The target was an acyl carrier protein from Actinomycetes.

Target sequence: MPVQEQDISRIWADIIGIPEADIHTNFFDLGGHSLQLMEVVARLNEQLGIDVDVLALMEYPTVAEFTSHWNERDQA

Starting antibody Fv, numbered sequentially along each chain: VH: EVQLLESGGGLVQPGGSLRLSCAASGFRIRKYHMSWVRQAPGKGLEWVSAIGDSPGRTYYADSVKGRFTISRDNSKNTLYLQMNSLRAEDTAVYYCAKYHNDSSYWGQGTLVTVSS VL: DIQMTQSPSSLSASVGDRVTITCRASQSIYALLNWYQQKPGKAPKLLIYAANNLQSGVPSRFSGSGSGTDFTLTISSLQPEDFATYYCQQIARSLIYTFGQGTKVEIK

The two are predicted to dock like this:
């Protein structure tokens, strides 16, 4: 199931507590805290109906990178 | 139910080769990070190698780089570890492991003994 | 690349004791640290994921804390079934899942 950058950005912004999450800025550089990572995973999986692993967020730490990776993996 | 079943261990001489297999059931291995972890007799756990969910990235511990190759066959739902140029210090039980957030599944392990 | 150092390497304790095991990373791993229990002849069992999240089915006497480089596993009141070896594992480096050297908890 493809995901949209806008949806992921909104979830990140809400969890971090900022008005907008720039899609090219690393989660931690946006002000995210590492103890929030499992909340991000839970909300992404619940709201988008997907099965994200926390390690994918660390490997692809911007909204743009994560979205591109996730959408490409489902083509196989 | 998730199951991982390792096979292919045995006795091999130094310099020899073995291929370990890990047959997976209950999930599709192409969708998850998979790894090999070993434990020498009486010693701690040592991460050996991992393969990513996509685009198929591979990683190795320094102690095995250039000698071991991790791979998978998605059609057979099976993970492999090709071990070349084996040394005595490679003697260990080798576990196949799947990680996903709050879940960690391990096989029973397969023993590799490297001895002349 | 990231070294994980557990302390102590072994300890002796009595049933009912509070047990504390520490794990230190050579660089920040954020909160991305797992704790495992292993009994002889068995595969490791996940206790705590991502520093402080208790795995389903694990007794509440186990807890984890820490972020950055310093992490602690605590057993608030040691039980006979808790005599085992405990390992920390970092999961912050993508697909590089290095372990600490282990801490053996023995009955006194």
């Amino acid at each position: 199931m493809p995901v949209q950058e806008q949806d992921i950005s909104r979830i990140w912004a809400d969890i971090i507590g900022i008005p907008e999450a720039d899609i090219h800025t690393n989660f931690f550089d946006l002000g995210g805290h590492s103890l929030q990572l499992m909340e991000v995973v839970a909300r992404l999986n619940e709201q988008l109906g997907i099965d994200v692993d926390v390690l994918a967020l660390m490997e692809y730490p911007t909204v743009a990178e994560f979205t591109s990776h996730w959408n490409e993996r489902d083509q196989a | 139910e998730v199951q991982l079943l390792e096979s292919g261990g045995g006795l091999v001489q130094p310099g020899g080769s073995l291929r370990l297999s890990c047959a997976a059931s209950g999930f599709r291995i192409r969708k998850y990070h998979m790894s090999w972890v070993r434990q020498a007799p009486g010693k701690g756990l040592e991460w050996v190698s991992a393969i990513g969910d996509s685009p198929g990235r591979t990683y190795y511990a320094d102690s095995v780089k250039g000698r071991f190759t991790i791979s998978r066959d998605n059609s057979k739902n099976t993970l492999y570890l090709q071990m070349n140029s084996l040394r005595a210090e490679d003697t260990a039980v080798y576990y196949c492991a799947k990680y996903h957030n709050d879940s960690s599944y391990w096989g029973q392990g397969t023993l590799v003994t490297v001895s002349s | 690349d990231i070294q994980m150092t557990q302390s102590p390497s072994s300890l002796s304790a009595s049933v009912g004791d509070r047990v504390t095991i520490t794990c230190r990373a050579s660089q920040s791993i954020y909160a991305l640290l797992n704790w495992y229990q292993q009994k002889p002849g068995k595969a490791p069992k996940l206790l705590i994921y991502a520093a402080n999240n208790l795995q389903s089915g694990v007794p509440s006497r186990f807890s984890g804390s820490g972020s950055g480089t310093d992490f602690t596993l605590t057993i608030s009141s040691l039980q006979p079934e808790d005599f085992a070896t405990y390992y920390c594992q970092q999961i912050a480096r993508s697909l590089i899942y290095t372990f600490g050297q282990g801490t053996k908890v023995e009955i006194k």

All structures and outcomes were computed rather than measured, with binding judged from the interfaces of predicted complexes.

## Candidate 1: heavy D53Y, light S94L/Y97R

Heavy D53 hydrogen-bonded to target H69 and formed a salt bridge with R73. Light S94 grazed target E59, and light Y97 rested on L55. With all three replaced, predicted binding was much weaker, and no reliable pose emerged. Losing the charge pair may have contributed, although the replacements could not be judged separately. The starting design remained the parent sequence.

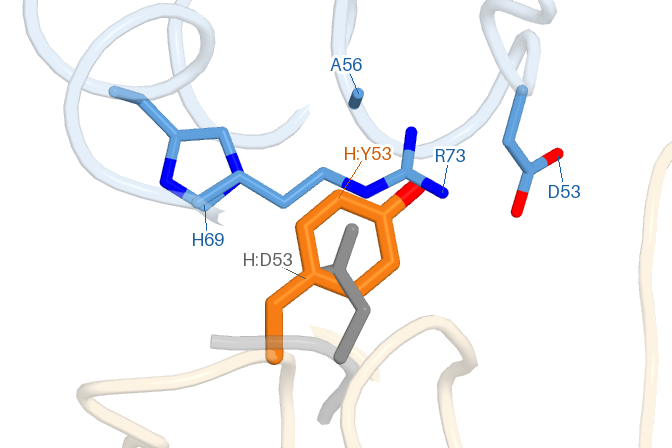
Heavy D53Y with target D53, A56, H69 and R73; close-ups show old side chains in gray, new ones in orange and target residues in blue. Dashes in these pictures mark polar contacts in a single prediction; a bond that most other predictions lack is treated as absent in the text.

## Candidate 2: heavy R30V/N101Y, light L95K

Heavy N101 packed against target M38 and D53 and made hydrogen bonds along V52 to V54. Heavy R30 only brushed target R73 and A76, as light L95 did E59. This candidate was predicted to bind far more weakly and was dropped. Its pose was uncertain, but tyrosine probably could not reproduce the small amide's bonds to the target backbone.

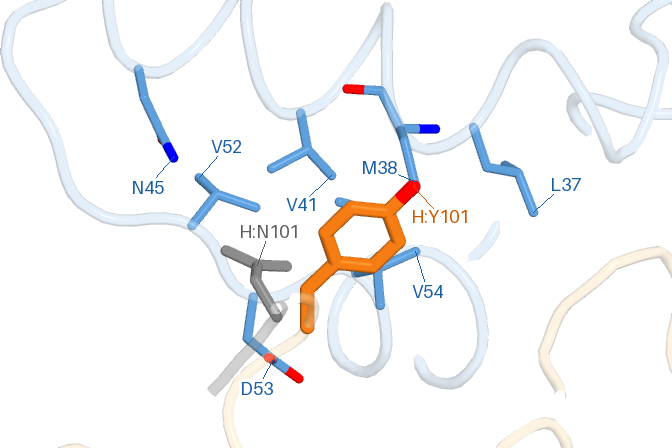
Heavy N101Y, laid onto the parent's pose, with target M38, V52, D53 and V54.

## Candidate 3: heavy K31D/S54Y

Heavy K31 hydrogen-bonded through its backbone to target R73, while heavy S54 made glancing contact with Y60, H69 and R73. The result was expected to be a stronger binder and became the parent sequence.

Heavy D31 kept the backbone bond and added packing and a salt bridge with target R73. Heavy Y54 lay against target R73 and A76, and heavy R30 gained a bond to the R73 backbone. An acid and an aromatic ring both suit arginine, so either replacement could have helped.

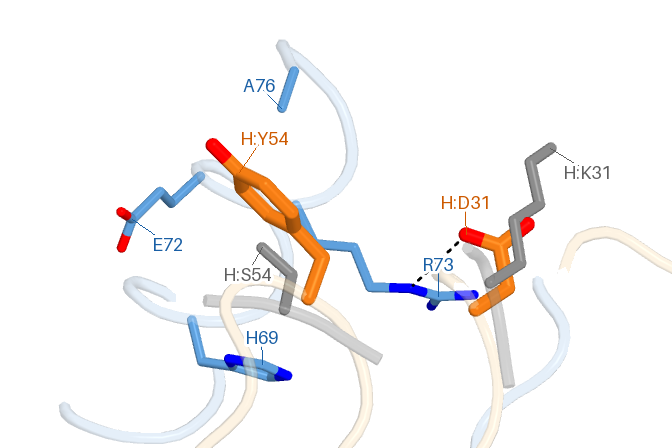
Heavy S54Y and K31D with target H69, E72, R73 and A76.

## Candidate 4: heavy G52I, light A31Y

Heavy G52 lay at the edge of target E59, and light A31 just reached target S34. Enlarging both gave much weaker predicted binding, so the parent was retained. The complex could not be modelled with confidence; one or both sites may have lacked room for a bulky side chain.

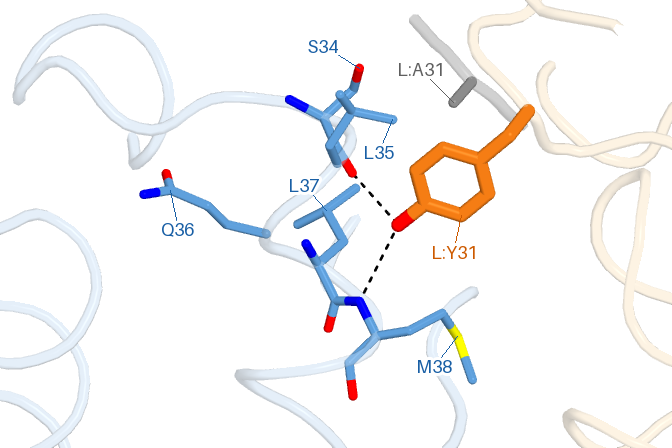
Light A31Y beside target S34 to M38.

## Candidate 5: heavy H33K, light Y49S/L95I

Heavy H33 packed on target L55 and A56 and hydrogen-bonded to E59. Light L95 touched target L55 and E59, whereas light Y49 skimmed M38. The candidate was predicted to bind more weakly and was set aside.

Heavy K33 formed a salt bridge with target E59 and kept L55 but lost A56. Neither new light-chain residue held a steady contact. The added charge pair apparently did not compensate for the reduced packing.

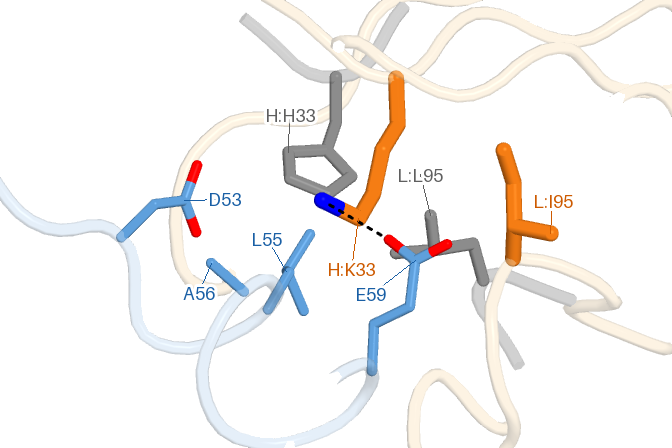
Heavy H33K and light L95I with target D53, L55, A56 and E59.

## Candidate 6: heavy H33Y/Y99H/D102F

Heavy H33 again started against target L55, A56 and E59. Heavy Y99 scarcely met target D53 and L55, and heavy D102 had no stable partner. Predicted binding was stronger, and all three replacements were carried forward.

Heavy Y33 preserved the histidine's contacts and added packing on target E59, while heavy H99 settled against L55. Heavy F102 reached target M38, V54 and M58. Exchanging an unpaired acid for a ring beside these nonpolar residues was a plausible source of the gain, though it was not tested alone.

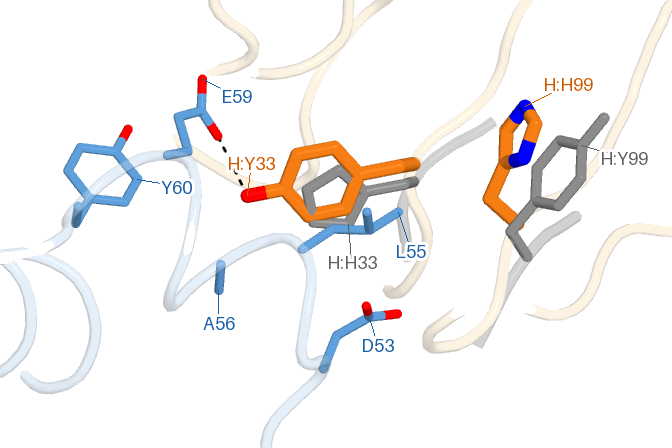
Heavy H33Y and Y99H with target D53, L55, A56, E59 and Y60.

## Candidate 7: heavy D31W, light S94H

Heavy D31 held target R73 by a salt bridge and a backbone hydrogen bond, and light S94 grazed target M58 and E59. Predicted binding was essentially unchanged, and the parent stood. Heavy W31 packed on target R73, while light H94 stayed peripheral. Aromatic contact with the arginine may have offset the lost polar bonds.

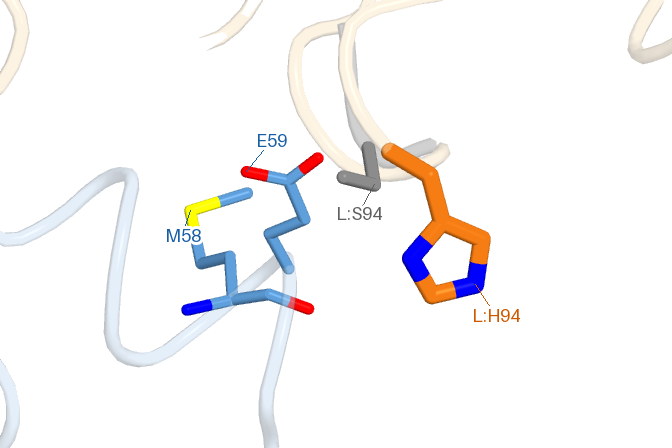
Light S94H with target M58 and E59.

## Candidate 8: heavy Y59P, light Y49R

Heavy Y59 packed against target E59 and hydrogen-bonded to it; light Y49 had only marginal contact with target M38. This pair was expected to make a weaker binder and was not kept.

Neither new residue engaged the target steadily, and heavy Y54 lost its backbone bond to target H69 and its packing on A76. Proline offered the glutamate no hydrogen-bond donor and may also have distorted CDR-H2.

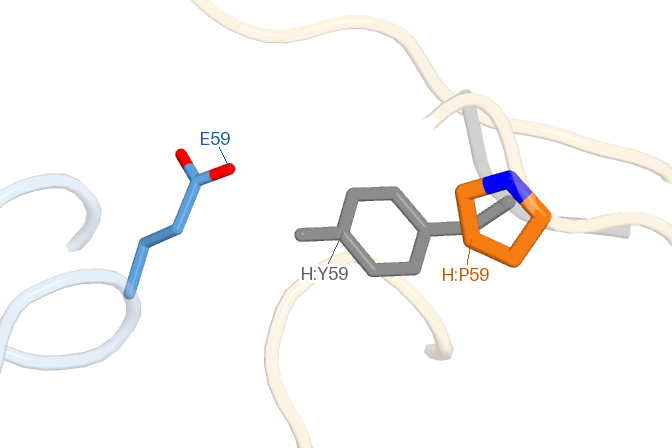
Heavy Y59P with target E59.

## Candidate 9: heavy Y33L/D53N

Heavy Y33 covered target L55, A56 and E59, hydrogen-bonding to the last. Heavy D53 bonded to target H69 and R73 but sat near the like-charged E59. Predicted binding became far weaker, leaving the parent in place. No dependable pose was found. Removing the tyrosine hydroxyl and the charge that paired with target R73 presumably outweighed any relief of repulsion.

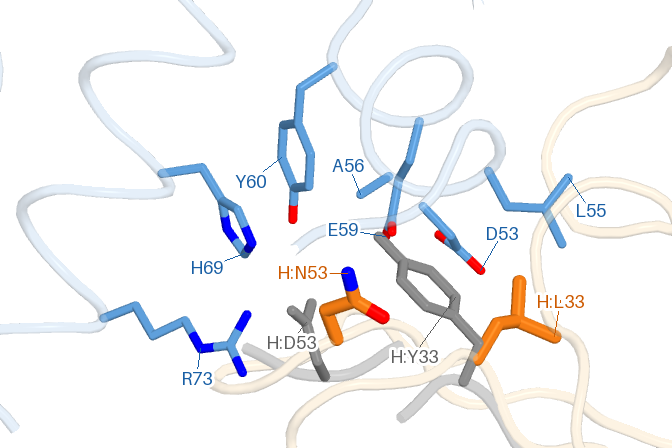
Heavy Y33L and D53N with target L55, A56, E59, H69 and R73.

## Candidate 10: heavy Y54K/Y59F/N101Q

Heavy Y54 packed on target E72, R73 and A76, with a backbone bond to H69. Heavy Y59 bonded to target E59, and heavy N101 to target D53 and the V54 backbone. The candidate was expected to be a much weaker binder and was discarded.

Without a trustworthy pose, the cause remained open. Lysine would bring positive charge toward target R73, phenylalanine lacks the bonding hydroxyl, and glutamine's extra length could misplace the amide.

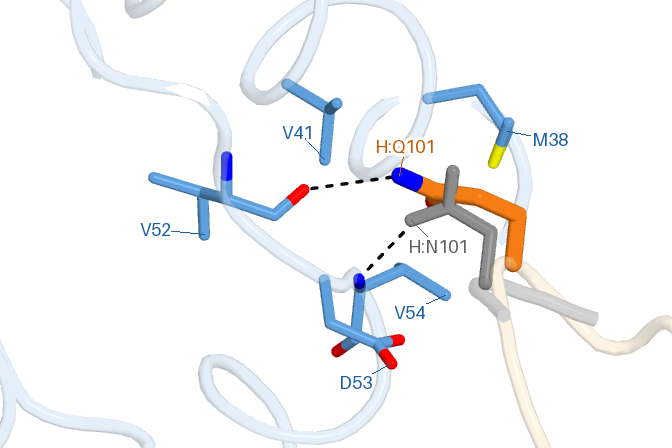
Heavy N101Q with target M38, V41, V52, D53 and V54.

## Candidate 11: light Y30D/L32I

Light Y30 rested on target F28, and light L32 on target S34 and M58. With these replacements the antibody was predicted to bind more tightly, and it became the new parent sequence.

Light D30 now touched target H33, while light I32 retained only S34. Heavy R30 and R57 gained bonds to the target backbone at R73 and E59, respectively, and heavy D31 packed on R73, although heavy Y54 and H99 each lost a contact. The local changes did not explain the gain, which may have reflected a small shift of the whole interface.

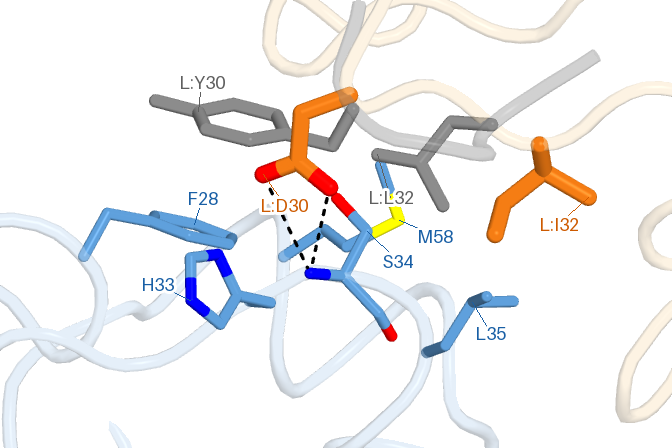
Light Y30D and L32I with target F28, H33, S34, L35 and M58.

## Candidate 12: heavy H100E/N101Y

Heavy H100 hydrogen-bonded to target D51 and packed on D53, while heavy N101 bonded to target D53 and the V54 backbone. Much weaker binding was predicted, and the parent was kept.

Heavy E100 only grazed target D53. Heavy Y101 packed on target M38 and V54 without the former hydrogen bonds, and heavy F102 lost contact with V54 and L55. The loss of those bonds, together with an acid introduced near two target aspartates, probably accounted for the decline.

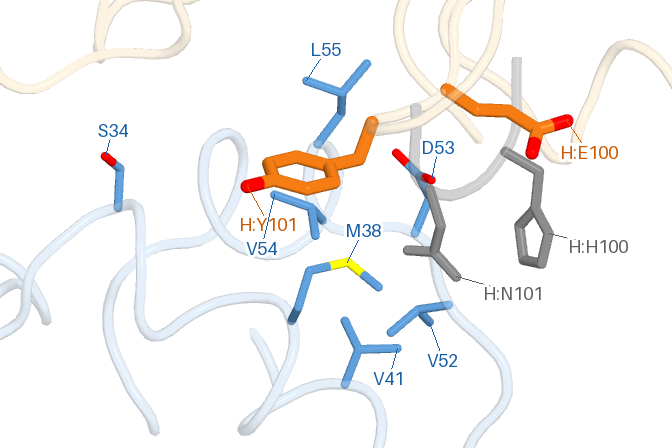
Heavy N101Y and H100E with target M38, V52, D53, V54 and L55.

## Candidate 13: heavy F102Y, light D30E

Heavy F102 lay against target M38, V54 and L55, and light D30 against target H33. The replacements made little difference to predicted binding and were not adopted. Heavy Y102 kept only target M38, which heavy N101 now also touched, and light E30 merely brushed M58. Both sites seemed to tolerate a chemically similar residue despite the altered contacts.

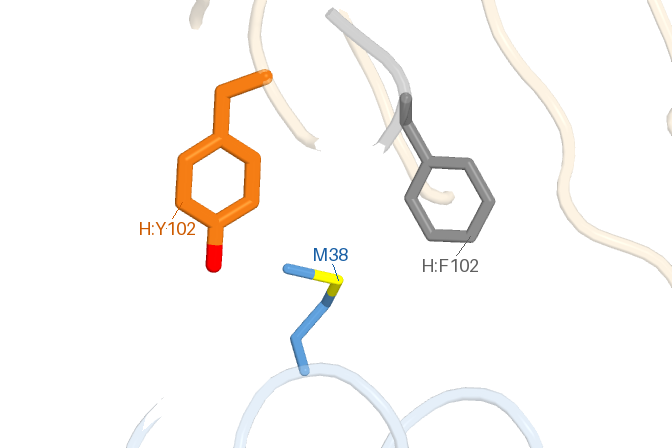
Heavy F102Y, with the parent laid onto the new pose, beside target M38.

## Candidate 14: heavy R57D, light Y49V/R93M

Heavy R57 packed on target E59 and Y60 and bonded to the E59 backbone. Light Y49 skimmed target M38, and light R93 touched F28. This combination was predicted to bind more weakly and went no further.

Light M93 packed on both target F28 and M58, while light V49 remained marginal. Heavy D57 lost the arginine's contacts and placed a negative charge near target E59, the likeliest penalty. Heavy R30 and D31 also loosened their hold on target R73.

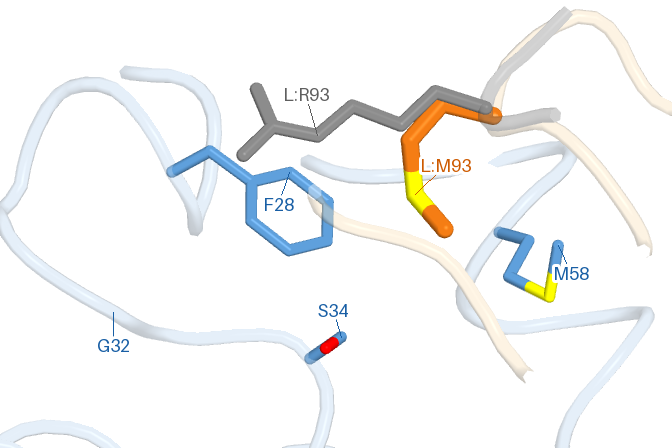
Light R93M with target F28, G32, S34 and M58.

## Candidate 15: light Y49A/Y97E

Light Y49 and Y97 made only faint contact with target M38 and L55, respectively. Predicted binding stayed about the same, as did the parent sequence. Neither new residue had a steady partner, and packing lost by heavy F102 and light I32 was accompanied by gains nearby. Both tyrosines therefore appeared dispensable in this background.

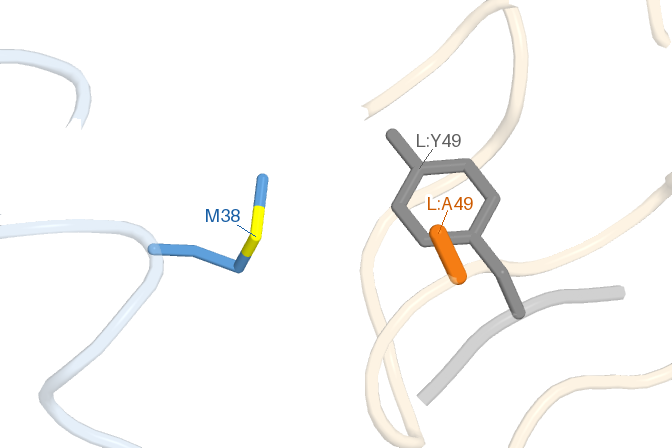
Light Y49A with target M38.

## Candidate 16: heavy R28T/S104T

Neither heavy R28 nor heavy S104 contacted the target consistently. The candidate was expected to bind about as well as the parent, which was retained. Both threonines also stayed clear of the target, consistent with positions outside the interface.

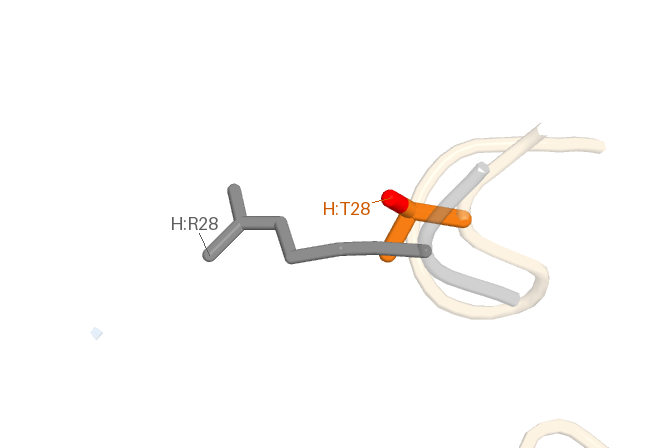
Heavy R28T, with no target residue close enough to be drawn.

## Candidate 17: light D30N/A92G/R93A

Light D30 touched target H33, light A92 grazed M58, and light R93 packed on F28. Predicted binding was weaker, so the replacements were rejected.

Light N30 lay against target F28, while light G92 and A93 barely reached M58. The heavy-chain contacts gained in candidate 11 disappeared, suggesting that this light-chain edge influenced how the whole antibody sat.

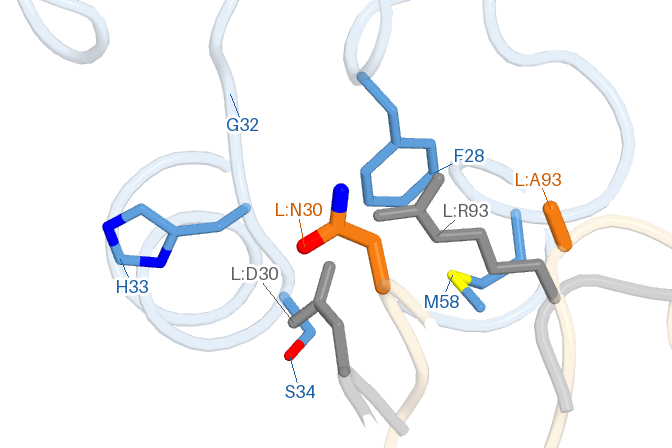
Light D30N and R93A with target F28, G32, H33, S34 and M58.

## The resulting design and the target's preferences

Candidate 11 was the best design overall, combining heavy K31D/H33Y/S54Y/Y99H/D102F with light Y30D/L32I. It had a confidently modelled interface and was predicted to bind much more tightly than the starting antibody.

Final sequence: VH: EVQLLESGGGLVQPGGSLRLSCAASGFRIRDYYMSWVRQAPGKGLEWVSAIGDYPGRTYYADSVKGRFTISRDNSKNTLYLQMNSLRAEDTAVYYCAKHHNFSSYWGQGTLVTVSS VL: DIQMTQSPSSLSASVGDRVTITCRASQSIDAILNWYQQKPGKAPKLLIYAANNLQSGVPSRFSGSGSGTDFTLTISSLQPEDFATYYCQQIARSLIYTFGQGTKVEIK

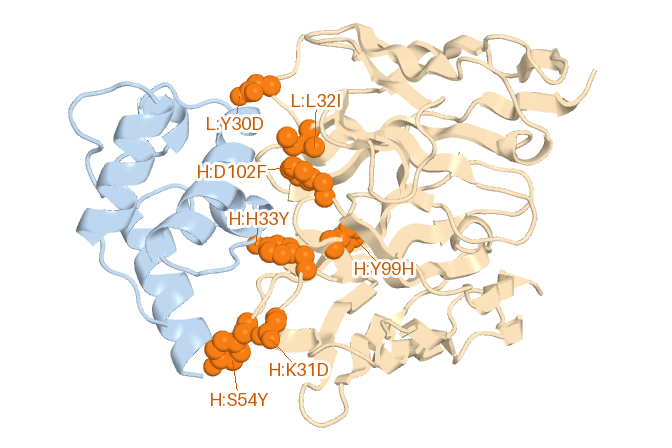
The final complex, with the target in pale blue, the binder in pale orange and side chains that differ from the start as orange spheres.

The predictions favored a polar grip on target D51 to V54, supplied by histidine at heavy 100 and asparagine at heavy 101. Around target H69, R73 and A76, they favored aspartate at heavy 53, tyrosine at heavy 54 and either aspartate or tryptophan at heavy 31. Every candidate that replaced heavy D53 or N101 had much weaker predicted binding, although neither was changed alone.

Target E59 was best served by residues that could both pack and donate hydrogen bonds: heavy Y33, R57 and Y59. The nonpolar surface of target M38, V54, L55 and M58 suited an aromatic ring at heavy 102 and aliphatic side chains at light 91 and 95. Near target F28, H33 and S34, the preferred combination was an acid at light 30, isoleucine at light 32 and arginine at light 93.

With the caveat that replacements were always tested in groups, the predictions argued against new acids facing target D51, D53 or E59, against adding bulk at heavy 52 and light 31 together, and against giving up the hydrogen bonds of heavy N101 for a larger side chain.